# A minibinder against a plant ferredoxin domain

A phenylalanine on a loop was the only aromatic residue in the binding site of the target, a 2Fe-2S ferredoxin-type domain-containing protein from Pentapetalae. The site also included an acidic helix bearing a methionine and a leucine, and a cysteine-rich loop.

Target sequence: VHRYLCTTATDSCNDKNEVEQTVSVTFVETDGTQKHAKVPVGTSMLEAALSNDIELEGACEGSCACSTCHLIVMDVDYYNKLLDPTDEENDMLDLAFGLTETSRLGCQIEAKPEIDGIRLALPGAT

The 74-residue minibinder began as: NFKRRYIRLAKEYLKPLLNYLSESLFIEIQRRFAEAYNYYRREVEEGRLSEEEAMRRLERELMELREEYIRRAQ

Co-folded model of the target and the binder:
């Protein structure tokens, strides 16, 4: 640790007003393994999955030009909190394996405080 | 626009294959489609190709990819 101190250490070093806000997300992989992540607000679920070694494909790099980042929102209440999918997302979801009523593309879900605790299953996780 | 035209082609070419290819091959062909789309999208955005020429080349590449994966599934 450096010997210098923040000149306003008590005011700025632990100021919660300046801490990046995160969202708790659980990914359920195809074998049923649950992986928990703290995801910064504004981060897509595709980015979050890749950063946490989740086996999620992101072939179009978030451009909404593929369905390989298909995720299933496990709780309808959380699904209903998400922005409605665009026509482009719906068209790409038509190409997804294991499509469900709460399926979304991971690149189109952004972390926001309203979905703290959201649980996302990879297709085939039963 | 260019993305909308791509999406229409991708659905037309890939939806019939959804239950024909294995899941791994279907994910792979989608990766190849997306990579081709992103390449030509950038060519159009940067002014190196017209939208029409890029679409023509993209459609040809997607058709060739479709044929390749149908053969691999046999």
């Amino acid at each position: 640790v450096h010997r210098y101190l923040c000149t306003t250490a008590t005011d700025s070093c632990n100021d919660k007003n300046e801490v990046e806000q995160t969202v708790s997300v659980t990914f359920v992989e195809t074998d049923g393994t649950q992986k928990h992540a703290k995801v910064p607000v504004g981060t897509s679920m595709l980015e979050a999955a890749l950063s946490n070694d989740i086996e999620l494909e992101g072939a179009c790099e978030g451009s909404c030009a593929c369905s390989t980042c298909h995720l299933i929102v496990m709780d309808v209440d959380y699904y209903n909190k998400l922005l409605d999918p665009t026509d482009e997302e719906n068209d790409m979801l038509d190409l997804a394996f294991g499509l469900t009523e709460t399926s979304r593309l991971g690149c189109q879900i952004e972390a926001k405080p309203e979905i703290d605790g959201i649980r996302l299953a990879l297709p085939g996780a039963t | 626009n260019f993305k909308r035209r791509y999406i229409r082609l991708a659905k037309e070419y890939l939806k019939p294959l959804l239950n024909y290819l294995s899941e791994s091959l279907f994910i792979e062909i989608q990766r190849r489609f997306a990579e081709a789309y992103n390449y030509y999208r950038r060519e159009v955005e940067e002014g190196r190709l017209s939208e029409e020429e890029a679409m023509r080349r993209l459609e040809r590449e997607l058709m060739e990819l479709r044929e390749e994966y149908i053969r691999r599934a046999q």

All structures and effects described here came from a predictive model, and no binding was measured. Each design was made from the best one so far, called the reference, and compared with it.

## Helices 1 and 2 across the site

The first design carried K3N/Q30F. In helix 1, binder Lys3 had formed a salt bridge with target Glu88 and a hydrogen bond to the Ser63 backbone; in helix 2, binder Gln30 had hydrogen-bonded to target Ser67. For K3N/Q30F, the predicted binding verdict was neutral, and the reference stood. Asn3 only grazed the target, while Phe30 lay against target Cys66, Ser67, Met92 and Leu95. New packing may have offset the lost polar bonds.

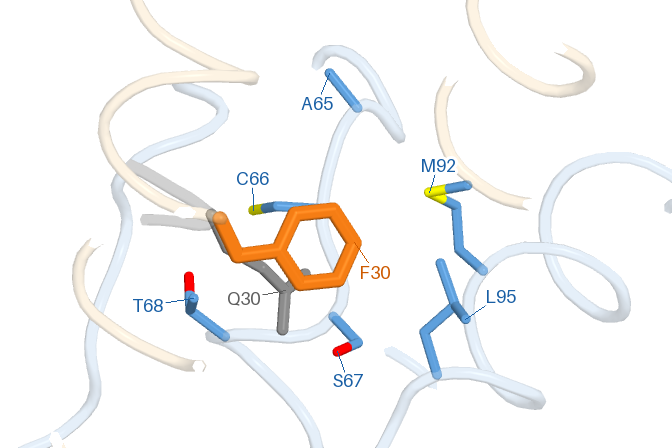
Q30F is shown with the old side chain in gray, the new in orange, and target residues, including Cys66, Ser67, Met92 and Leu95, in blue. Here and below, any dashes link polar atoms that lie close in one sampled model; some don't hold up in repeat predictions, and the text doesn't count them.

F26V/R31L changed binder Phe26, which had rested on target Leu95 and Phe97, and binder Arg31, which had paired with target Glu57. Once these changes were introduced, the modelled binder became neither tighter nor weaker. Val26 reached only Phe97, and Leu31 touched target Glu57 and Ala59. A new salt bridge from binder Arg42 to target Glu61 perhaps compensated for the one removed.

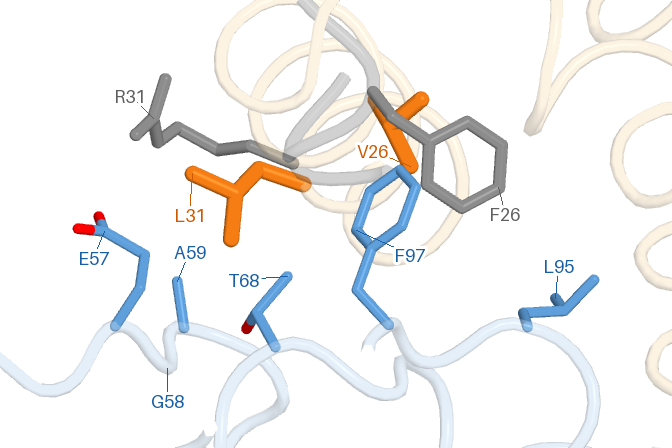
F26V and R31L are shown with target Glu57, Ala59, Leu95 and Phe97.

K3I/L14P replaced binder Lys3, the partner of target Ser63 and Glu88, and binder Leu14, which had touched target Leu95. Compared with the reference, the pair was predicted to reduce affinity. Ile3 met only target Ala65, while Pro14 still touched Leu95. An isoleucine side chain cannot form hydrogen bonds and proline tends to disrupt helices, so either could have been responsible.

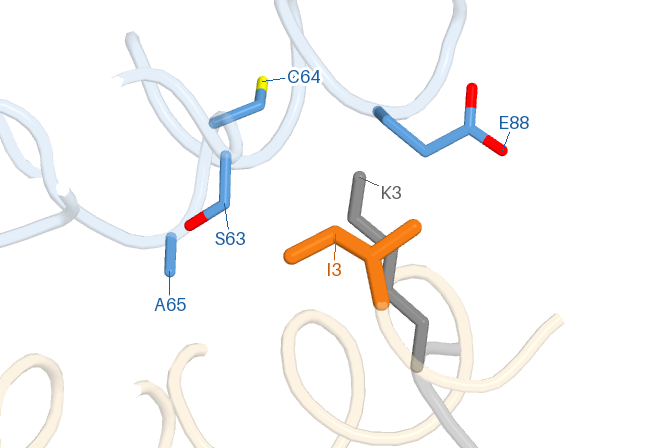
K3I is shown with target Ser63, Cys64, Ala65 and Glu88.

In K15R/L18F, the original binder residues Lys15 and Leu18 had contacted target Leu95 and Phe97, respectively. All told, this variant was expected to bind about as well as the reference. Arg15 kept the Leu95 contact and Phe18 spread across target Leu95, Ala96 and Phe97, but the broader packing brought no evident benefit in this pairing.

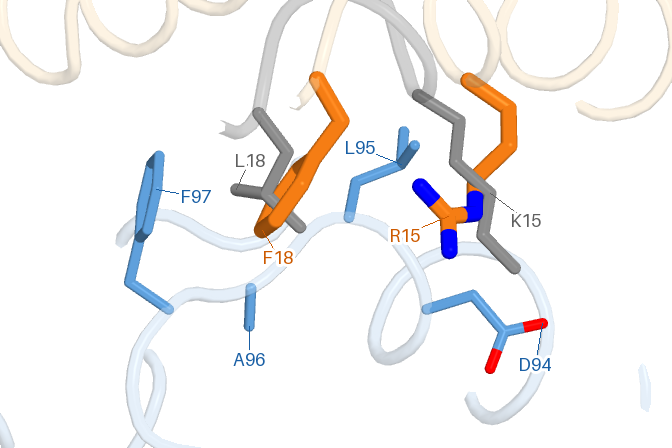
K15R and L18F are shown beside target Asp94, Leu95, Ala96 and Phe97.

Y6H/L18K altered binder Tyr6, which had hydrogen-bonded to the backbone of target Ala65, and binder Leu18, the neighbor of target Phe97. In comparison to the reference, this binder showed a predicted gain in affinity, and both changes were carried forward. His6 kept the Ala65 bond. Lys18 lay along target Leu95 and Phe97 and hydrogen-bonded to the backbones of Asp94 and Ala96. Lysine plausibly suited this spot because its hydrocarbon stem can pack while its amino group reaches carbonyl oxygens, although neither change was tested alone.

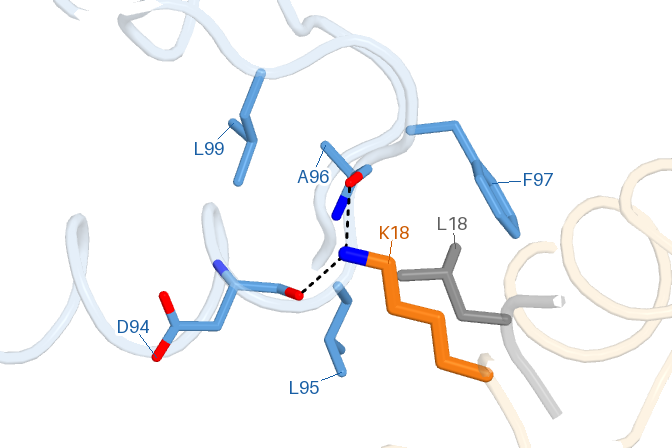
L18K is shown among target Asp94, Leu95, Ala96 and Phe97.

## Facing the cysteine-rich loop

A34E replaced binder Ala34, whose methyl group had sat against target Ala59 and Cys60. For this change, the computed binding verdict was unfavorable. Glu34 contacted target Ala65 and Cys66 and bonded to the Ser67 backbone, but binder Gln30 lost its hold on target Leu95. A long, charged side chain probably fitted poorly so close to the loop.

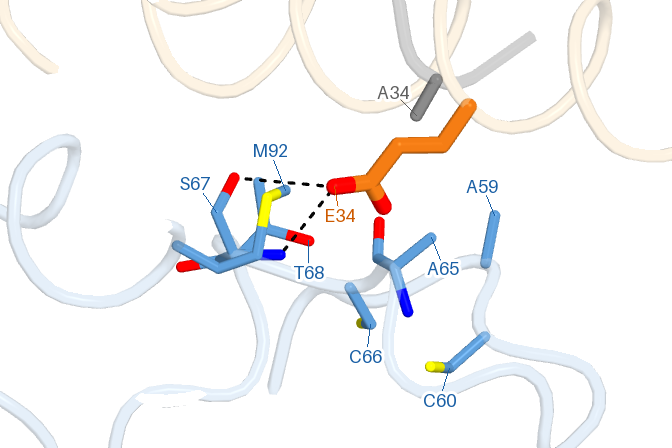
A34E is shown with target Ala59, Cys60, Ala65, Cys66 and Ser67.

K3A shortened binder Lys3, still bonded to target Ser63 and Glu88. Once alanine was introduced, the binder became weaker in the prediction. Ala3 made no lasting contact with the target, suggesting that the polar bonds at this position had been contributing.

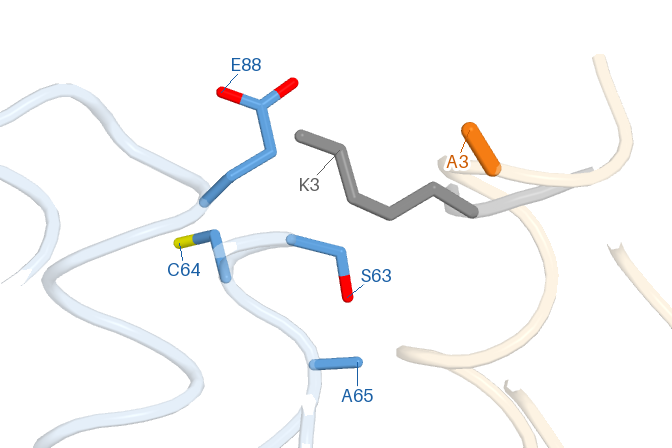
K3A is shown near target Ser63, Cys64 and Glu88.

A10F enlarged binder Ala10, which had only brushed target Met92 and Leu95. Compared with the reference, it was predicted to lower affinity. Phe10 reached target Ala65 and Met92, but binder Lys3 and Arg4 lost their salt bridges to target Glu88, and the bond to target Ser63 disappeared. The ring may have filled space at the cost of displacing the start of helix 1.

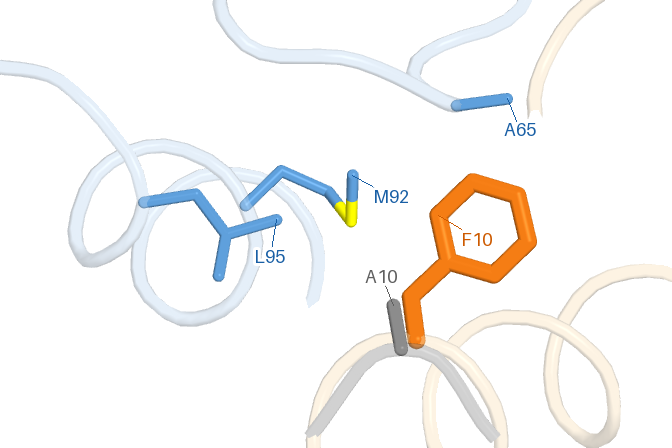
A10F is shown with target Ala65, Met92 and Leu95.

K3H again replaced the binder lysine linking target Ser63 and Glu88. All told, the variant was predicted to bind more strongly, and it became the reference. His3 hydrogen-bonded to the backbones of target Ser63 and Cys64 and nestled against Cys64 and Glu88. The salt bridge thus seemed dispensable when a side chain gripped the loop backbone, as asparagine, isoleucine and alanine had not.

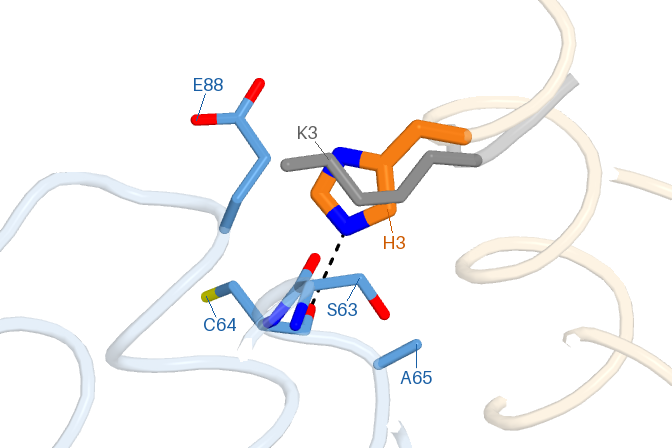
K3H is shown beside target Ser63, Cys64, Ala65 and Glu88.

Q30H/R32E changed binder Gln30, which had bonded to target Ser67 and touched Cys66 and Leu95, together with binder Arg32, which had no stable target contact. In comparison to the reference, this binder showed a computed loss of affinity. His30 reproduced the glutamine's contacts and Glu32 stayed off the target, so the contacts did not explain the loss.

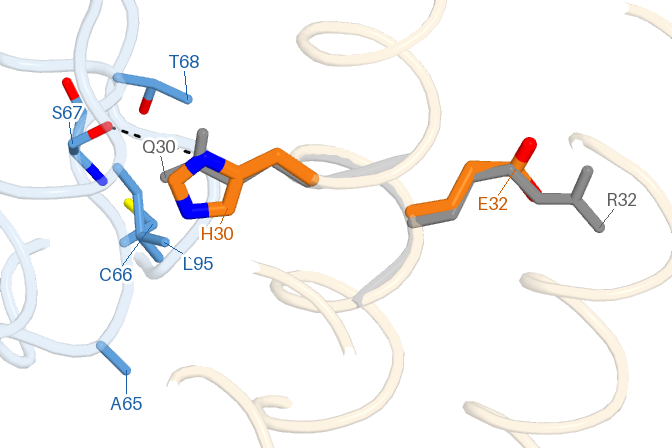
Q30H and R32E are shown with target Cys66, Ser67, Thr68 and Leu95.

Y37S removed the ring of binder Tyr37, which had leaned on target Ala65. Here the predicted binding verdict was strongly unfavorable. Ser37 made no persistent contact, and binder His3 lost its bond to target Cys64 and its packing against Glu88. The tyrosine probably helped to seat the loop against both helices.

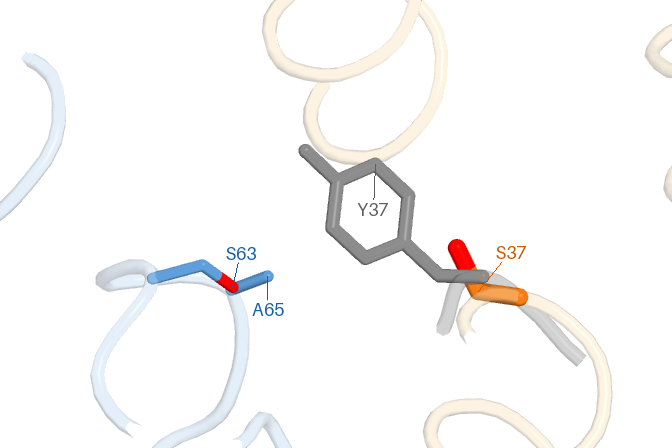
Y37S is shown near target Ser63 and Ala65.

## The acidic helix and the flanking loops

K15W/N38K altered binder Lys15, by then paired with target Asp94, and binder Asn38, which had bonded to the backbone of target Ala59 and touched Cys60 and Glu61. Once both changes were introduced, the modelled binder became much weaker. Trp15 covered target Asp91, Asp94 and Leu95. Lys38 formed a salt bridge to target Glu61, while binder Arg41 lost its own. The tryptophan's bulk or competition between neighboring positive charges may have outweighed the new contacts.

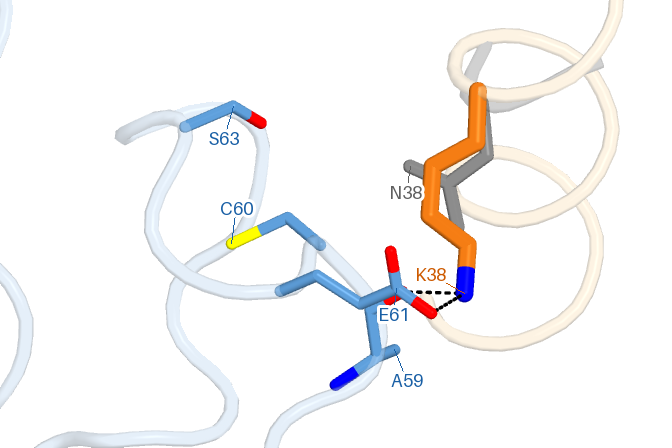
N38K is shown with target Ala59, Cys60, Glu61 and Ser63.

E23H/F26I changed binder Glu23 and Phe26, both of which had touched target Phe97, with Phe26 also covering target Leu95. Compared with the reference, the pair was predicted to reduce affinity sharply. His23 retained its contact, but Ile26 scarcely reached Leu95, and binder His6 came away from target Ala65. Since valine had been tolerated in an earlier pair while still touching Phe97, losing that contact may have mattered more than losing the ring. An effect of His23 could not be excluded.

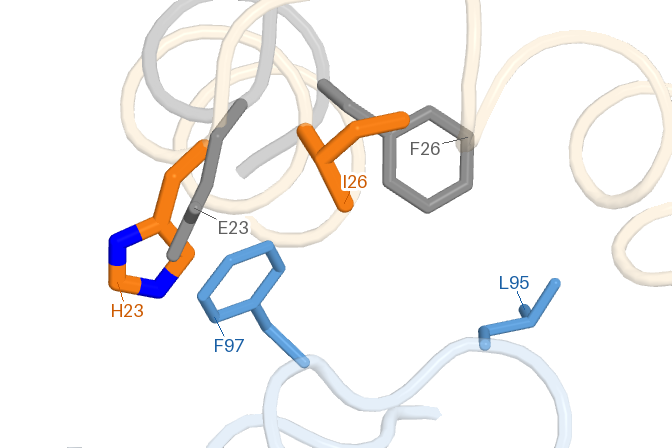
E23H and F26I are shown beside target Leu95 and Phe97.

I7R/K11N replaced binder Ile7, which had lain against target Glu88, Asp91 and Met92, and binder Lys11, a salt-bridge partner of Asp91. All told, this variant was expected to bind more weakly. Arg7 kept the packing and paired with both acids, while Asn11 hydrogen-bonded to Asp91. The new salt bridges perhaps failed to repay the cost of placing a charge beside Met92, or of giving up the lysine.

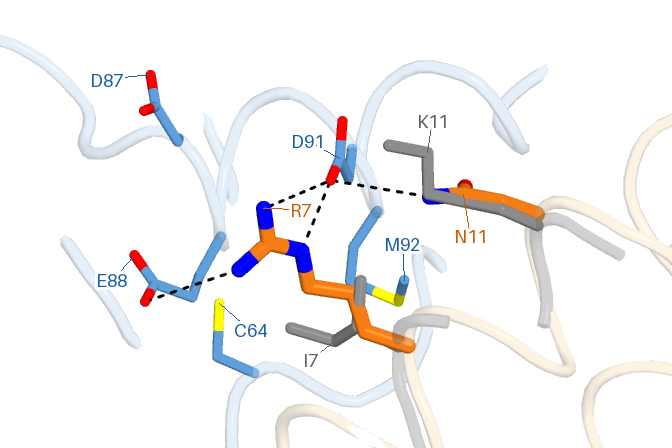
I7R and K11N are shown with target Glu88, Asp91 and Met92.

Q30H alone changed the binder glutamine bonded to target Ser67. In comparison to the reference, this binder showed essentially no change in predicted affinity, and the glutamine stayed. His30 preserved the bonds to the serine's backbone and side chain. This pointed to R32E as the likely liability in the earlier pair, possibly through an effect within the binder.

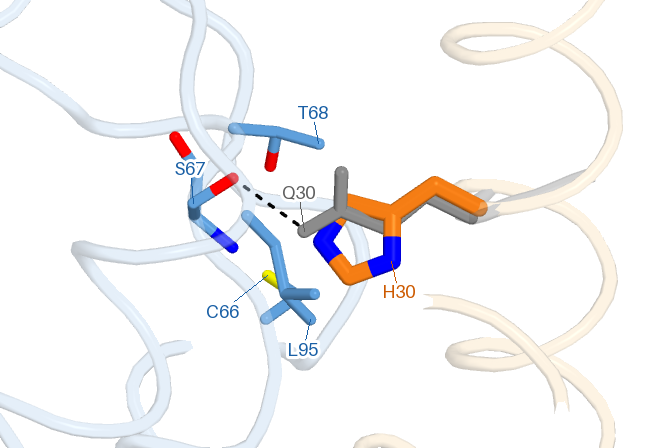
Q30H is shown among target Cys66, Ser67, Thr68 and Leu95.

K15L replaced binder Lys15, which had paired with target Asp94 and touched Leu95. For K15L, the computed binding verdict was neutral, leaving the reference unchanged. Leu15 rested against both residues, so packing apparently served about as well as the salt bridge.

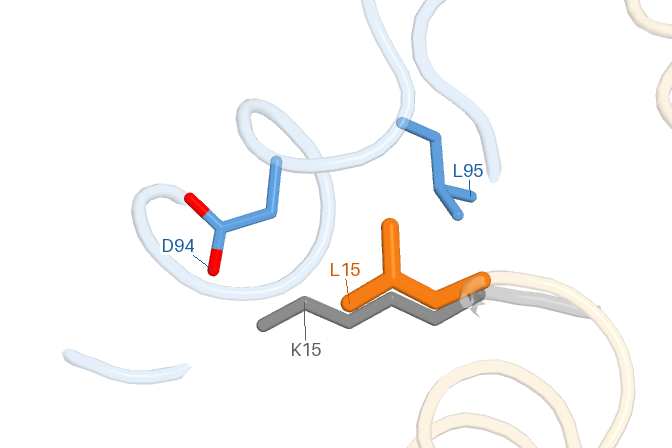
K15L is shown beside target Asp94 and Leu95.

K15L/N38V combined that change near target Asp94 with replacement of binder Asn38, the hydrogen-bond partner of target Ala59. Once the pair was introduced, the binder became tighter in the prediction, and both changes entered the reference. Leu15 packed as before. Val38 sat against target Cys60 and Glu61 without the hydrogen bond, and binder Ala34 gained contact with target Cys66. Because K15L alone had been neutral, the gain likely came from the compact valine fitting the loop, at least alongside Leu15. Binder Arg41 again lost its salt bridge, making that loss alone an unlikely explanation for the K15W/N38K result.

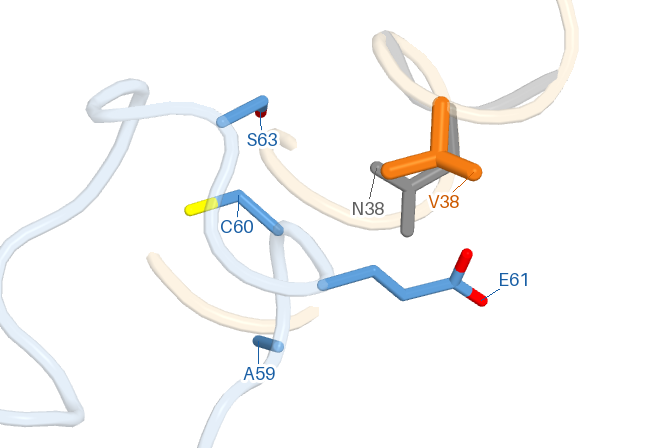
N38V is shown with target Ala59, Cys60, Glu61 and Ser63.

## The loop-facing surface and its surroundings

H6I/A34F changed binder His6, bonded to the backbone of target Ala65, and binder Ala34, tucked against target Ala59, Cys60 and Cys66. Compared with the reference, the pair was predicted to reduce affinity greatly. Ile6 had no steady partner, Phe34 touched only target Met92, and binder His3 lost its bonds to the loop. As with glutamate, bulk at position 34 may have pushed the loop away, though the missing His6 bond could also have contributed.

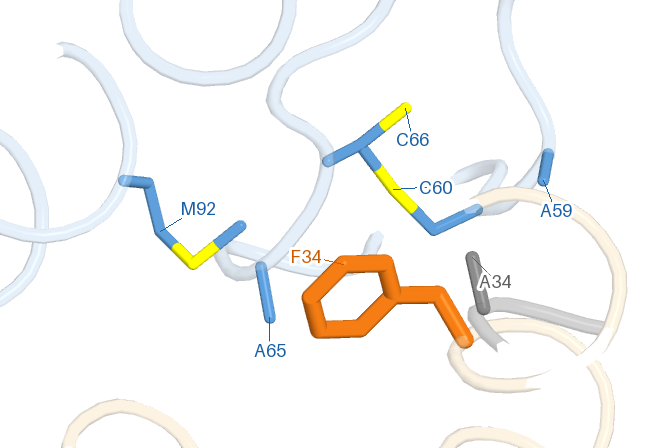
A34F is shown with target Ala59, Cys60, Cys66 and Met92.

R5Q/E61R altered Arg5 in binder helix 1 and the binder's own Glu61 in helix 3, neither of which had consistently touched the target. All told, the variant was modelled to bind no differently, and the reference stood. Gln5 and Arg61 also remained clear of the target, which probably explained the result.

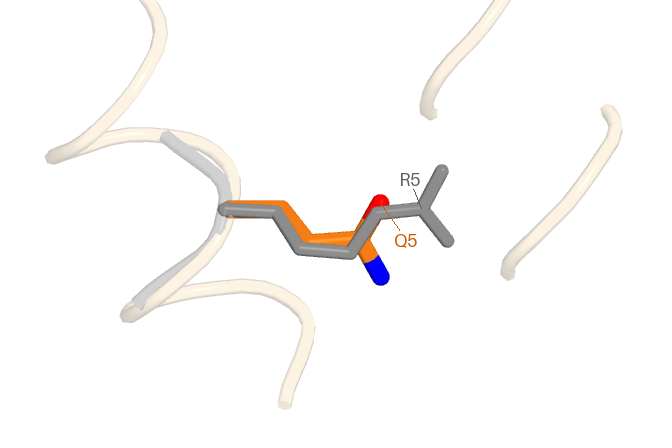
R5Q is shown with no target residue near enough to be drawn.

## The interface as a whole

The best design carried K3H/Y6H/K15L/L18K/N38V. It was predicted to bind far better than the starting design, and its interface was modelled with confidence.

Final sequence: NFHRRHIRLAKEYLLPLKNYLSESLFIEIQRRFAEAYVYYRREVEEGRLSEEEAMRRLERELMELREEYIRRAQ

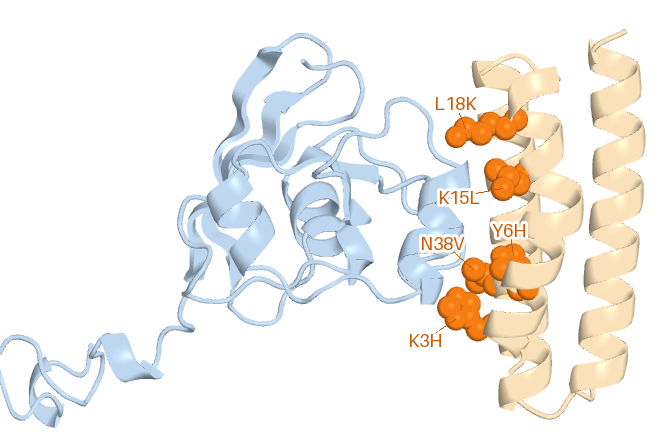
The final complex is shown with the target in pale blue, the binder in pale orange and the changed side chains as orange spheres.

Along the cysteine-rich loop, the predictions favored side chains that hydrogen-bonded to the target backbone: binder His3 to target Ser63 and Cys64, binder His6 to target Ala65, and glutamine or histidine at binder position 30 to target Ser67. Around these, they favored the binder's small Ala34, aromatic Tyr37 and compact Val38.

Along the acidic helix and its adjoining loop, the favored design set hydrophobic binder Ile7 against target Met92, with binder Arg4 and Lys11 pairing with target Glu88 and Asp91. Binder Phe26 and Lys18 covered target Leu95 and Phe97, the lysine also bonding to nearby backbone. Binder position 15 accepted lysine, arginine or leucine.

The predictions argued against alanine at binder position 3, a large ring at 10, glutamate at 34 and serine at 37. Paired changes also cast doubt on arginine at 7, proline at 14, tryptophan at 15, isoleucine at 26, glutamate at 32, phenylalanine at 34 and lysine at 38. Added contacts did not reliably improve predicted affinity, and were least promising where they cost the binder its hydrogen bonds to the cysteine-rich loop.